# Side-chain substitutions in a nanobody against MarA

A histidine projects from the first helix of the bacterial multiple antibiotic resistance protein MarA, with aliphatic side chains on one side and acidic ones farther along the helix. Its ring can both pack and form hydrogen bonds, which reflects the mixed chemistry of the site.

The MarA target sequence is: MSRRNTDAITIHSILDWIEDNLESPLSLEKVSERSGYSKWHLQRMFKKETGHSLGQYIRSRKMTEIAQKAEGK

The starting nanobody (VHH) is: QVQLQESGGGLVQAGGSLRLSCAASGSTSRIYAMGWYRQAPGKEREFVAGILLGITTVYADSVKGRFTISRDNAKNTVYLQMNSLKPEDTAVYYCAVIKGYSISELKNPNTDYAYWGQGTQVTVSS

Predicted structure:
């Protein structure tokens, strides 16, 4: 399967999927499985495109979502 | 549906400082990349500074060391602190959200934009 034709592997689609799955056990392993990239390749690609660590971004977004839910309880 | 409201522009002497603000309202959870762009009369729009994922900052070479972009996550507001201003910084400054997510897309003044503000005038007198 050609990677050029798969929107599921784009950084934008990964970001949107993270937003849609913040309440789930979301992890770098899950993103790797969905995208078909190894964790190492995915982290390199994300860092190159965005300048930021994918793992740390996932943790940060989950913590922010937890805080927002606690505030809006 | 995102609305962007710029503020903080004005007239300032060369060497002075201004702080621009861009307040985002509406459905802001999927804003991944925001930038400041500027356009002087008779010139093409150019990239000034941008922020990705609320963390990664990017600057045009002409403003590095003088301008600082930051984000206040609690208020969905992006700031541009502009120090050591020069007459060539005179322009209308626009805040924008791009459709993309990469550093290269953010720096491209012809990138695909999702939302624009109305602009704020910055005038630097010599």

All structures and changes in binding described here are computed, and none has been checked by experiment.

In the starting model, that histidine, His12, meets Tyr32 from the binder's CDR1 loop and Lys99 and Tyr101 from CDR3. Binder Arg30 pairs with target Asp20, while Leu53 in CDR2 rests against target Leu15, Phe46, Thr50 and Tyr57. Each round alters the running best and is compared with it.

## Round 1: p.Tyr101Val

The CDR3 substitution p.Tyr101Val gives a far better predicted binder. Tyrosine lies against target Ile11, His12, Leu15 and Glu49, and valine keeps all of these partners except Glu49. A compact, branched hydrocarbon may fit this largely nonpolar helix face more comfortably than a bulky phenol, although the contacts alone do not explain so large a gain. The variant becomes the running best.

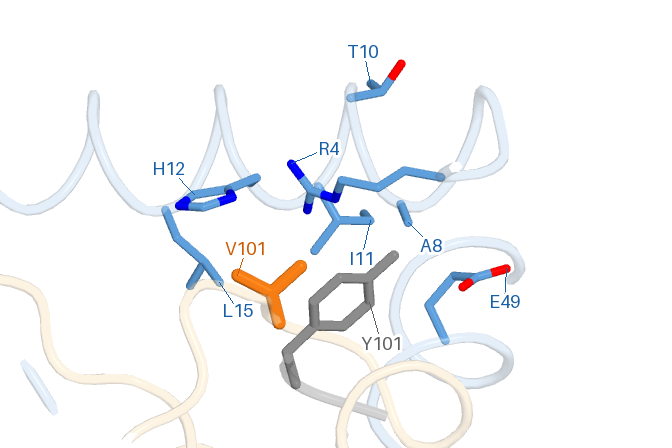
The p.Tyr101Val site near target Ile11, His12, Leu15 and Glu49, with the old side chain in gray, the new one in orange and target residues in blue. Throughout, dashed lines are the polar contacts of just the one model drawn; the text counts only contacts that most of the models share.

## Round 2: p.Thr56Asn

In CDR2, p.Thr56Asn is expected to hurt. Both threonine and asparagine hydrogen-bond to the backbone of target Thr50, so no lost contact accounts for the decline. The less flexible threonine may simply hold that bond at lower cost. Thr56 stays.

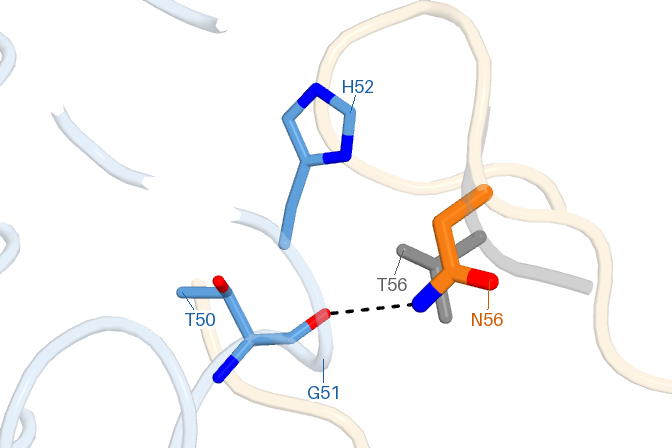
The p.Thr56Asn substitution beside target Thr50, Gly51 and His52.

## Round 3: p.Glu105Asp

With p.Glu105Asp in CDR3, the design is inferior by the score. In the running best, Glu105 lies along target Arg4 and forms a salt bridge with it, whereas aspartate only grazes target Asn5 and Ala8. The charge is unchanged but the side chain is one methylene shorter, which suggests that reach matters. Glutamate is retained.

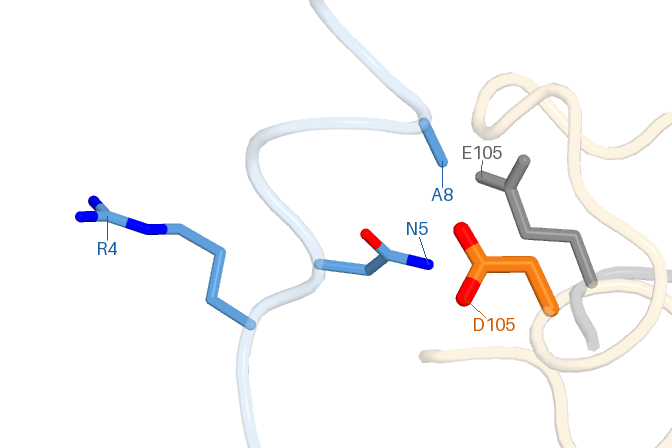
The p.Glu105Asp substitution with target Arg4, Asn5 and Ala8.

## Round 4: p.Glu105Pro

At the same position, p.Glu105Pro is predicted to be severely damaging. The variant cannot be placed reliably on MarA, so its contacts are unknown. Proline lacks the carboxylate that pairs with target Arg4, and its ring restricts the backbone; either could contribute. The running best is unchanged.

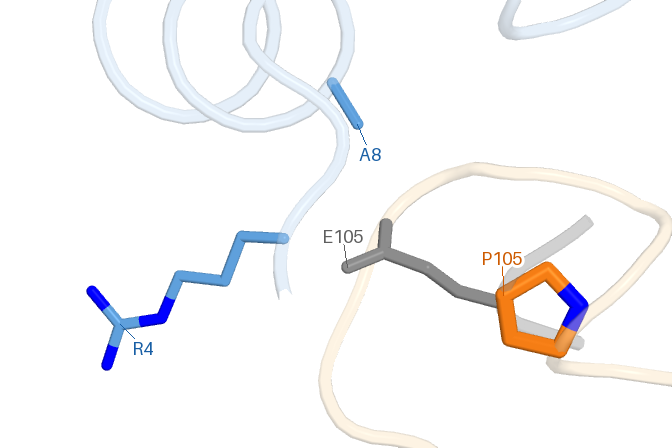
The p.Glu105Pro site with target Arg4 and Ala8.

## Round 5: p.Val101Thr

Introducing p.Val101Thr into CDR3 yields a much poorer predicted binder. Threonine still meets target His12 and Leu15 but loses valine's contact with Ile11. The two side chains have nearly the same shape, with a hydroxyl replacing a methyl, so the likely cost is a polar group set against a nonpolar surface. Val101 is kept.

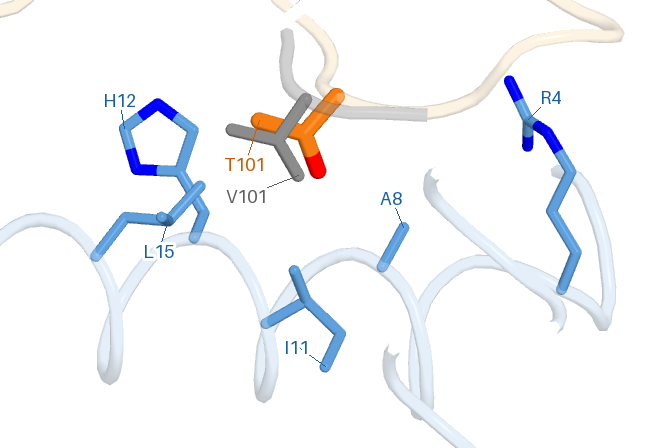
The p.Val101Thr substitution facing target Ile11, His12 and Leu15.

## Round 6: p.Ile55Val + p.Asn110Leu

Together, p.Ile55Val + p.Asn110Leu are expected to help. In CDR2, valine preserves isoleucine's packing against target His52. In CDR3, Asn110 only brushes target Ser2, whereas leucine settles against it. Added packing on MarA's amino-terminal loop is a plausible source of the gain, but neither substitution is tested alone, so neither can take the credit. Both enter the running best.

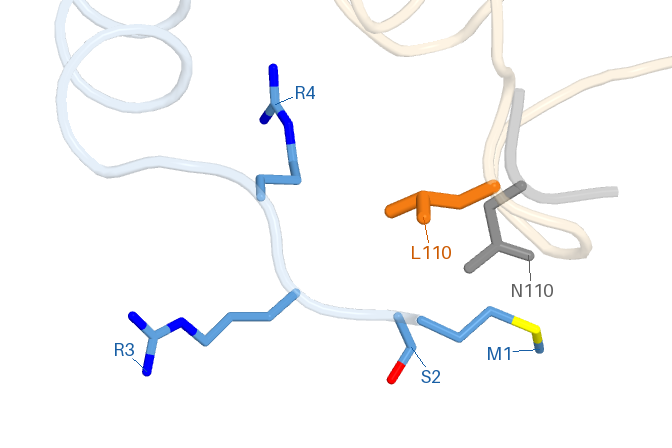
The p.Asn110Leu substitution beside target Met1, Ser2, Arg3 and Arg4.

## Round 7: p.Glu105Lys

The charge reversal p.Glu105Lys is far inferior by the score. The salt bridge to target Arg4 disappears, and lysine finds no lasting partner. The binder also shifts: Thr56 loses its hydrogen bond to target Thr50, Leu110 leaves target Ser2, and Tyr113 no longer rests on Arg4, although binder Tyr32 gains packing against target Asp16. Repulsion between lysine and the basic amino terminus may drive this rearrangement. The variant is set aside.

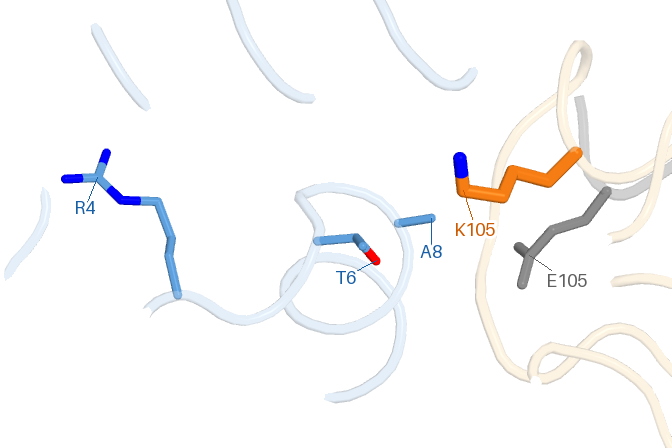
The p.Glu105Lys substitution with target Arg4, Thr6 and Ala8.

## Round 8: p.Tyr113Phe

Near the end of CDR3, p.Tyr113Phe is predicted to be tolerated, with essentially no change. Tyrosine both hydrogen-bonds to target Arg4 and lies against it, while phenylalanine keeps only the packing. The hydroxyl therefore seems to add little, perhaps because water competes for the same bond. With no clear gain, the running best keeps Tyr113.

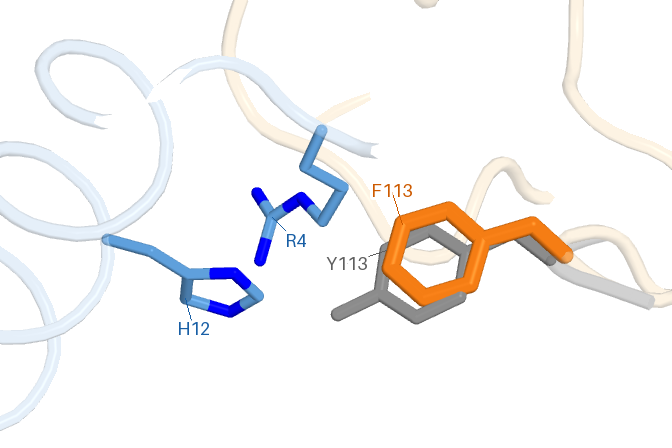
The p.Tyr113Phe substitution near target Arg4 and His12.

## Round 9: p.Ile103Lys + p.Glu105Ile

The CDR3 pair p.Ile103Lys + p.Glu105Ile makes a poorer predicted binder. Lys103 retains the main-chain hydrogen bond to target Glu49 but not isoleucine's packing against Thr50. Ile105 touches target Ala8 in place of the salt bridge to Arg4.

Elsewhere, binder Tyr32, Thr56 and Lys99 gain contacts with target Asp16, His52 and His12, respectively, while binder Leu52, Leu110 and Tyr113 lose their packing against Thr50, Ser2 and Arg4. The gains apparently fail to offset the losses, but each substitution's share is unknown. Neither is carried forward.

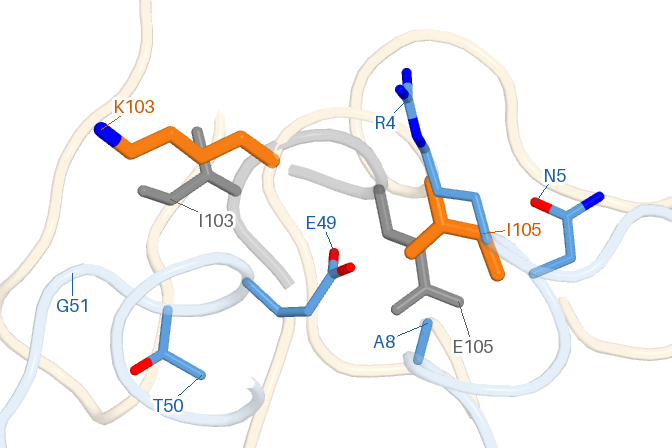
The p.Ile103Lys + p.Glu105Ile pair with target Arg4, Ala8, Glu49 and Thr50.

## Round 10: p.Val101Asp + p.Tyr113Ile

Combining p.Val101Asp + p.Tyr113Ile in CDR3 is expected to hurt greatly. Aspartate stays against target Ile11 and His12 and adds hydrogen bonds to the histidine's side chain and backbone, but it loses Leu15. Ile113 gives up tyrosine's hold on target Arg4 and finds no replacement. Binder Glu105 and Leu110 also disengage from Arg4 and Ser2, while binder Leu53 picks up target His52.

Partly burying a charge and releasing the amino-terminal loop could both be costly, and the new hydrogen bonds evidently do not compensate. The pair is discarded.

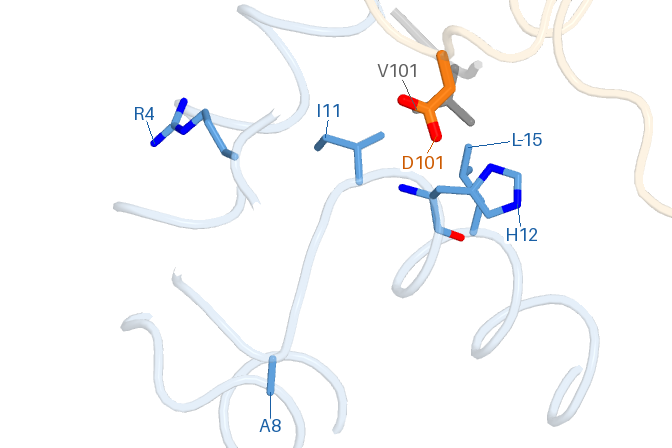
The p.Val101Asp substitution beside target Ile11, His12 and Leu15.

## Round 11: p.Arg30Ser

In CDR1, p.Arg30Ser is predicted to be highly damaging. Arg30 of the running best forms salt bridges with target Asp16 and Asp20 and lies against Glu19. No dependable arrangement of the complex emerges for the variant, but a short, neutral serine would presumably be unable to engage this acidic cluster in the same way. Arginine remains.

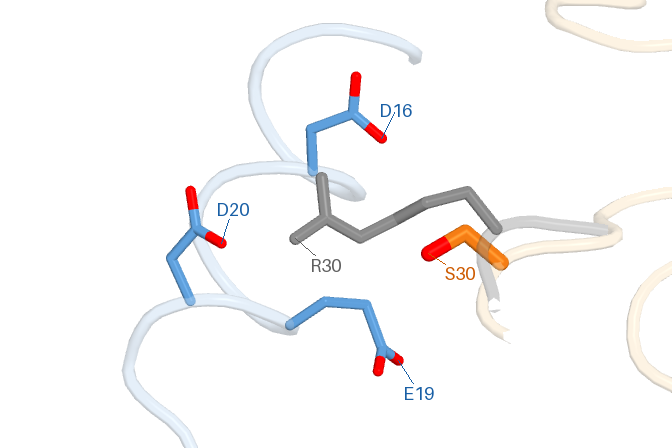
The p.Arg30Ser variant superimposed on the earlier design's pose, with target Asp16, Glu19 and Asp20.

## Round 12: p.Lys99Arg

By the score, the CDR3 substitution p.Lys99Arg is about level with the running best. Lysine at this stage only skims target His12, and arginine makes similarly slight contact with Arg4 and His12. Exchanging one long cation for another probably matters little at so marginal a position. Lys99 stays.

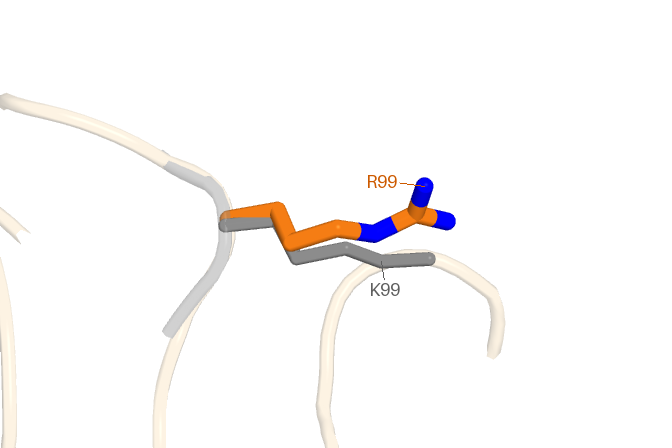
The p.Lys99Arg substitution, with no target residue near enough to be drawn.

## Round 13: p.Ile103His + p.Leu110Tyr

The CDR3 variant p.Ile103His + p.Leu110Tyr is markedly inferior by the score. Histidine keeps the main-chain bond to target Glu49 but loses the packing against Thr50, and tyrosine does not maintain leucine's contact with target Ser2. Binder Thr56 also loses its bond to Thr50, while binder Arg30, Leu53 and Lys99 gain contacts with target Asp16, His52 and His12, respectively.

Both substitutions replace an aliphatic side chain with an aromatic one, and either ring may fit poorly. The running best stands.

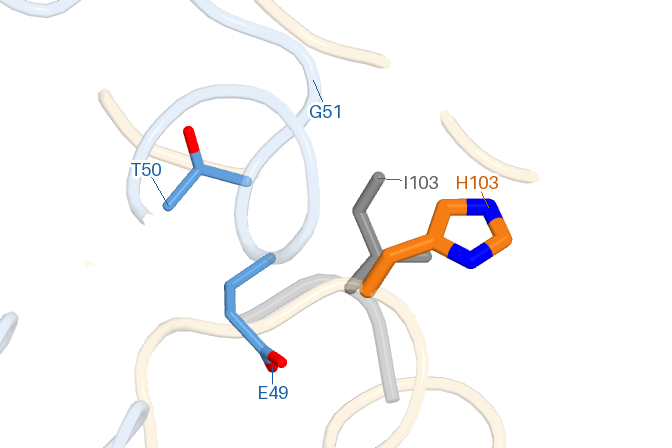
The p.Ile103His substitution next to target Glu49, Thr50 and Gly51.

## Round 14: p.Glu105Gln + p.Leu110Asn

Placing two amides in CDR3, p.Glu105Gln + p.Leu110Asn, produces a far poorer predicted binder. Glutamine has glutamate's length without its charge, and it merely grazes target Ala8 instead of pairing with Arg4. Asn110, the starting residue, loses leucine's contact with target Ser2, and binder Tyr113 stops packing against Arg4. The grip on the amino-terminal loop seems to loosen as a whole, though the two effects cannot be separated. Neither substitution is kept.

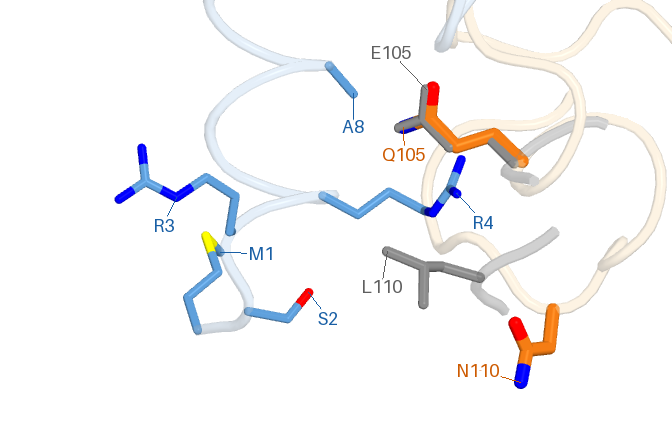
The p.Glu105Gln + p.Leu110Asn pair with target Ser2, Arg3, Arg4 and Ala8.

## Round 15: p.Arg30Gln

The CDR1 substitution p.Arg30Gln is expected to hurt substantially. Arginine's interactions with target Asp16, Glu19 and Asp20 vanish, and glutamine makes no stable contact. The binder moves, and its Leu110 parts from target Ser2. Since both a short and a longer neutral residue fare badly here, arginine's positive charge, together with its reach, is probably what counts. Arg30 is retained.

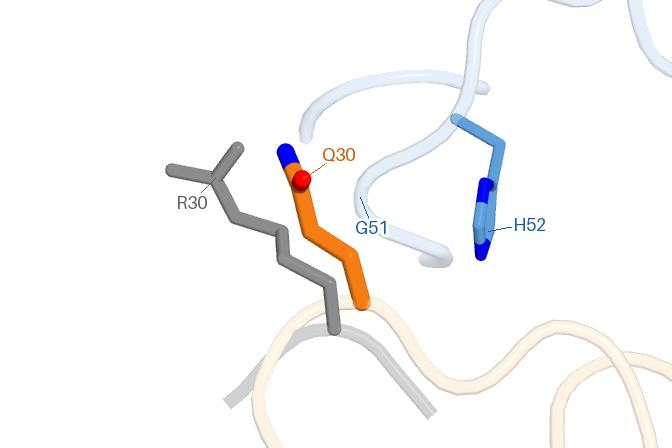
The p.Arg30Gln site, with the old binder superimposed on the new pose and target Gly51 and His52 drawn.

## Round 16: p.Ser102Gly + p.Tyr113Phe

In CDR3, p.Ser102Gly + p.Tyr113Phe is predicted to be strongly damaging. Serine rests against target Glu49, which glycine scarcely reaches, and Phe113 now has no persistent contact with target Arg4. Because p.Tyr113Phe alone is tolerated in the same background, the loss points to glycine, by itself or in combination with phenylalanine. A more flexible loop might hold the distant ring less firmly. The pair is not adopted.

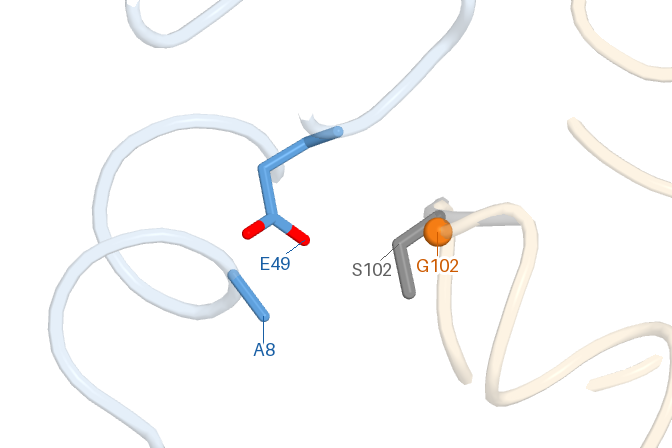
The p.Ser102Gly substitution with target Ala8 and Glu49.

## The resulting design: p.Ile55Val + p.Tyr101Val + p.Asn110Leu

The best design overall is the one from round 6, which includes the substitution from round 1. It is a far better predicted binder than the starting nanobody, and its interface is modelled with confidence.

Its sequence is: QVQLQESGGGLVQAGGSLRLSCAASGSTSRIYAMGWYRQAPGKEREFVAGILLGVTTVYADSVKGRFTISRDNAKNTVYLQMNSLKPEDTAVYYCAVIKGVSISELKNPLTDYAYWGQGTQVTVSS

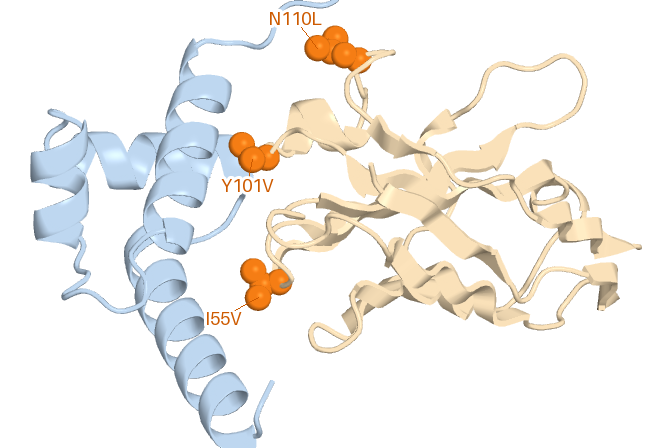
The whole final complex, with MarA in pale blue, the nanobody in pale orange and the side chains that differ from the start as orange spheres.

## What MarA wants from a binder

At the centre of the site, the predictions favor nonpolar packing. Binder position 101 does best with a small hydrophobic side chain, valine, against target Ile11, His12 and Leu15. Binder Tyr32 packs and hydrogen-bonds along the same helix, and Leu52 and Leu53 cover the patch around target Thr50, although these three are never varied.

Around target Glu49 to His52, the preferred design presents Val55, Thr56, Ser102 and Ile103. The main-chain bond from position 103 survives each replacement, but only isoleucine also packs against Thr50.

On the flanks, the predictions favor long side chains of complementary charge: binder Arg30 for target Asp16 and Asp20, and binder Glu105 for target Arg4. Binder Leu110 and an aromatic ring at 113 add packing on the amino-terminal loop. Phenylalanine at 113 and arginine at 99 are each tolerated alone.

The predictions argue against a neutral residue at 30, a shorter, uncharged or positive one at 105, a bulky or polar one at 101, and asparagine at 56. Glycine at 102, lysine or histidine at 103, tyrosine at 110 and isoleucine at 113 also look unfavorable, though that evidence comes only from paired substitutions.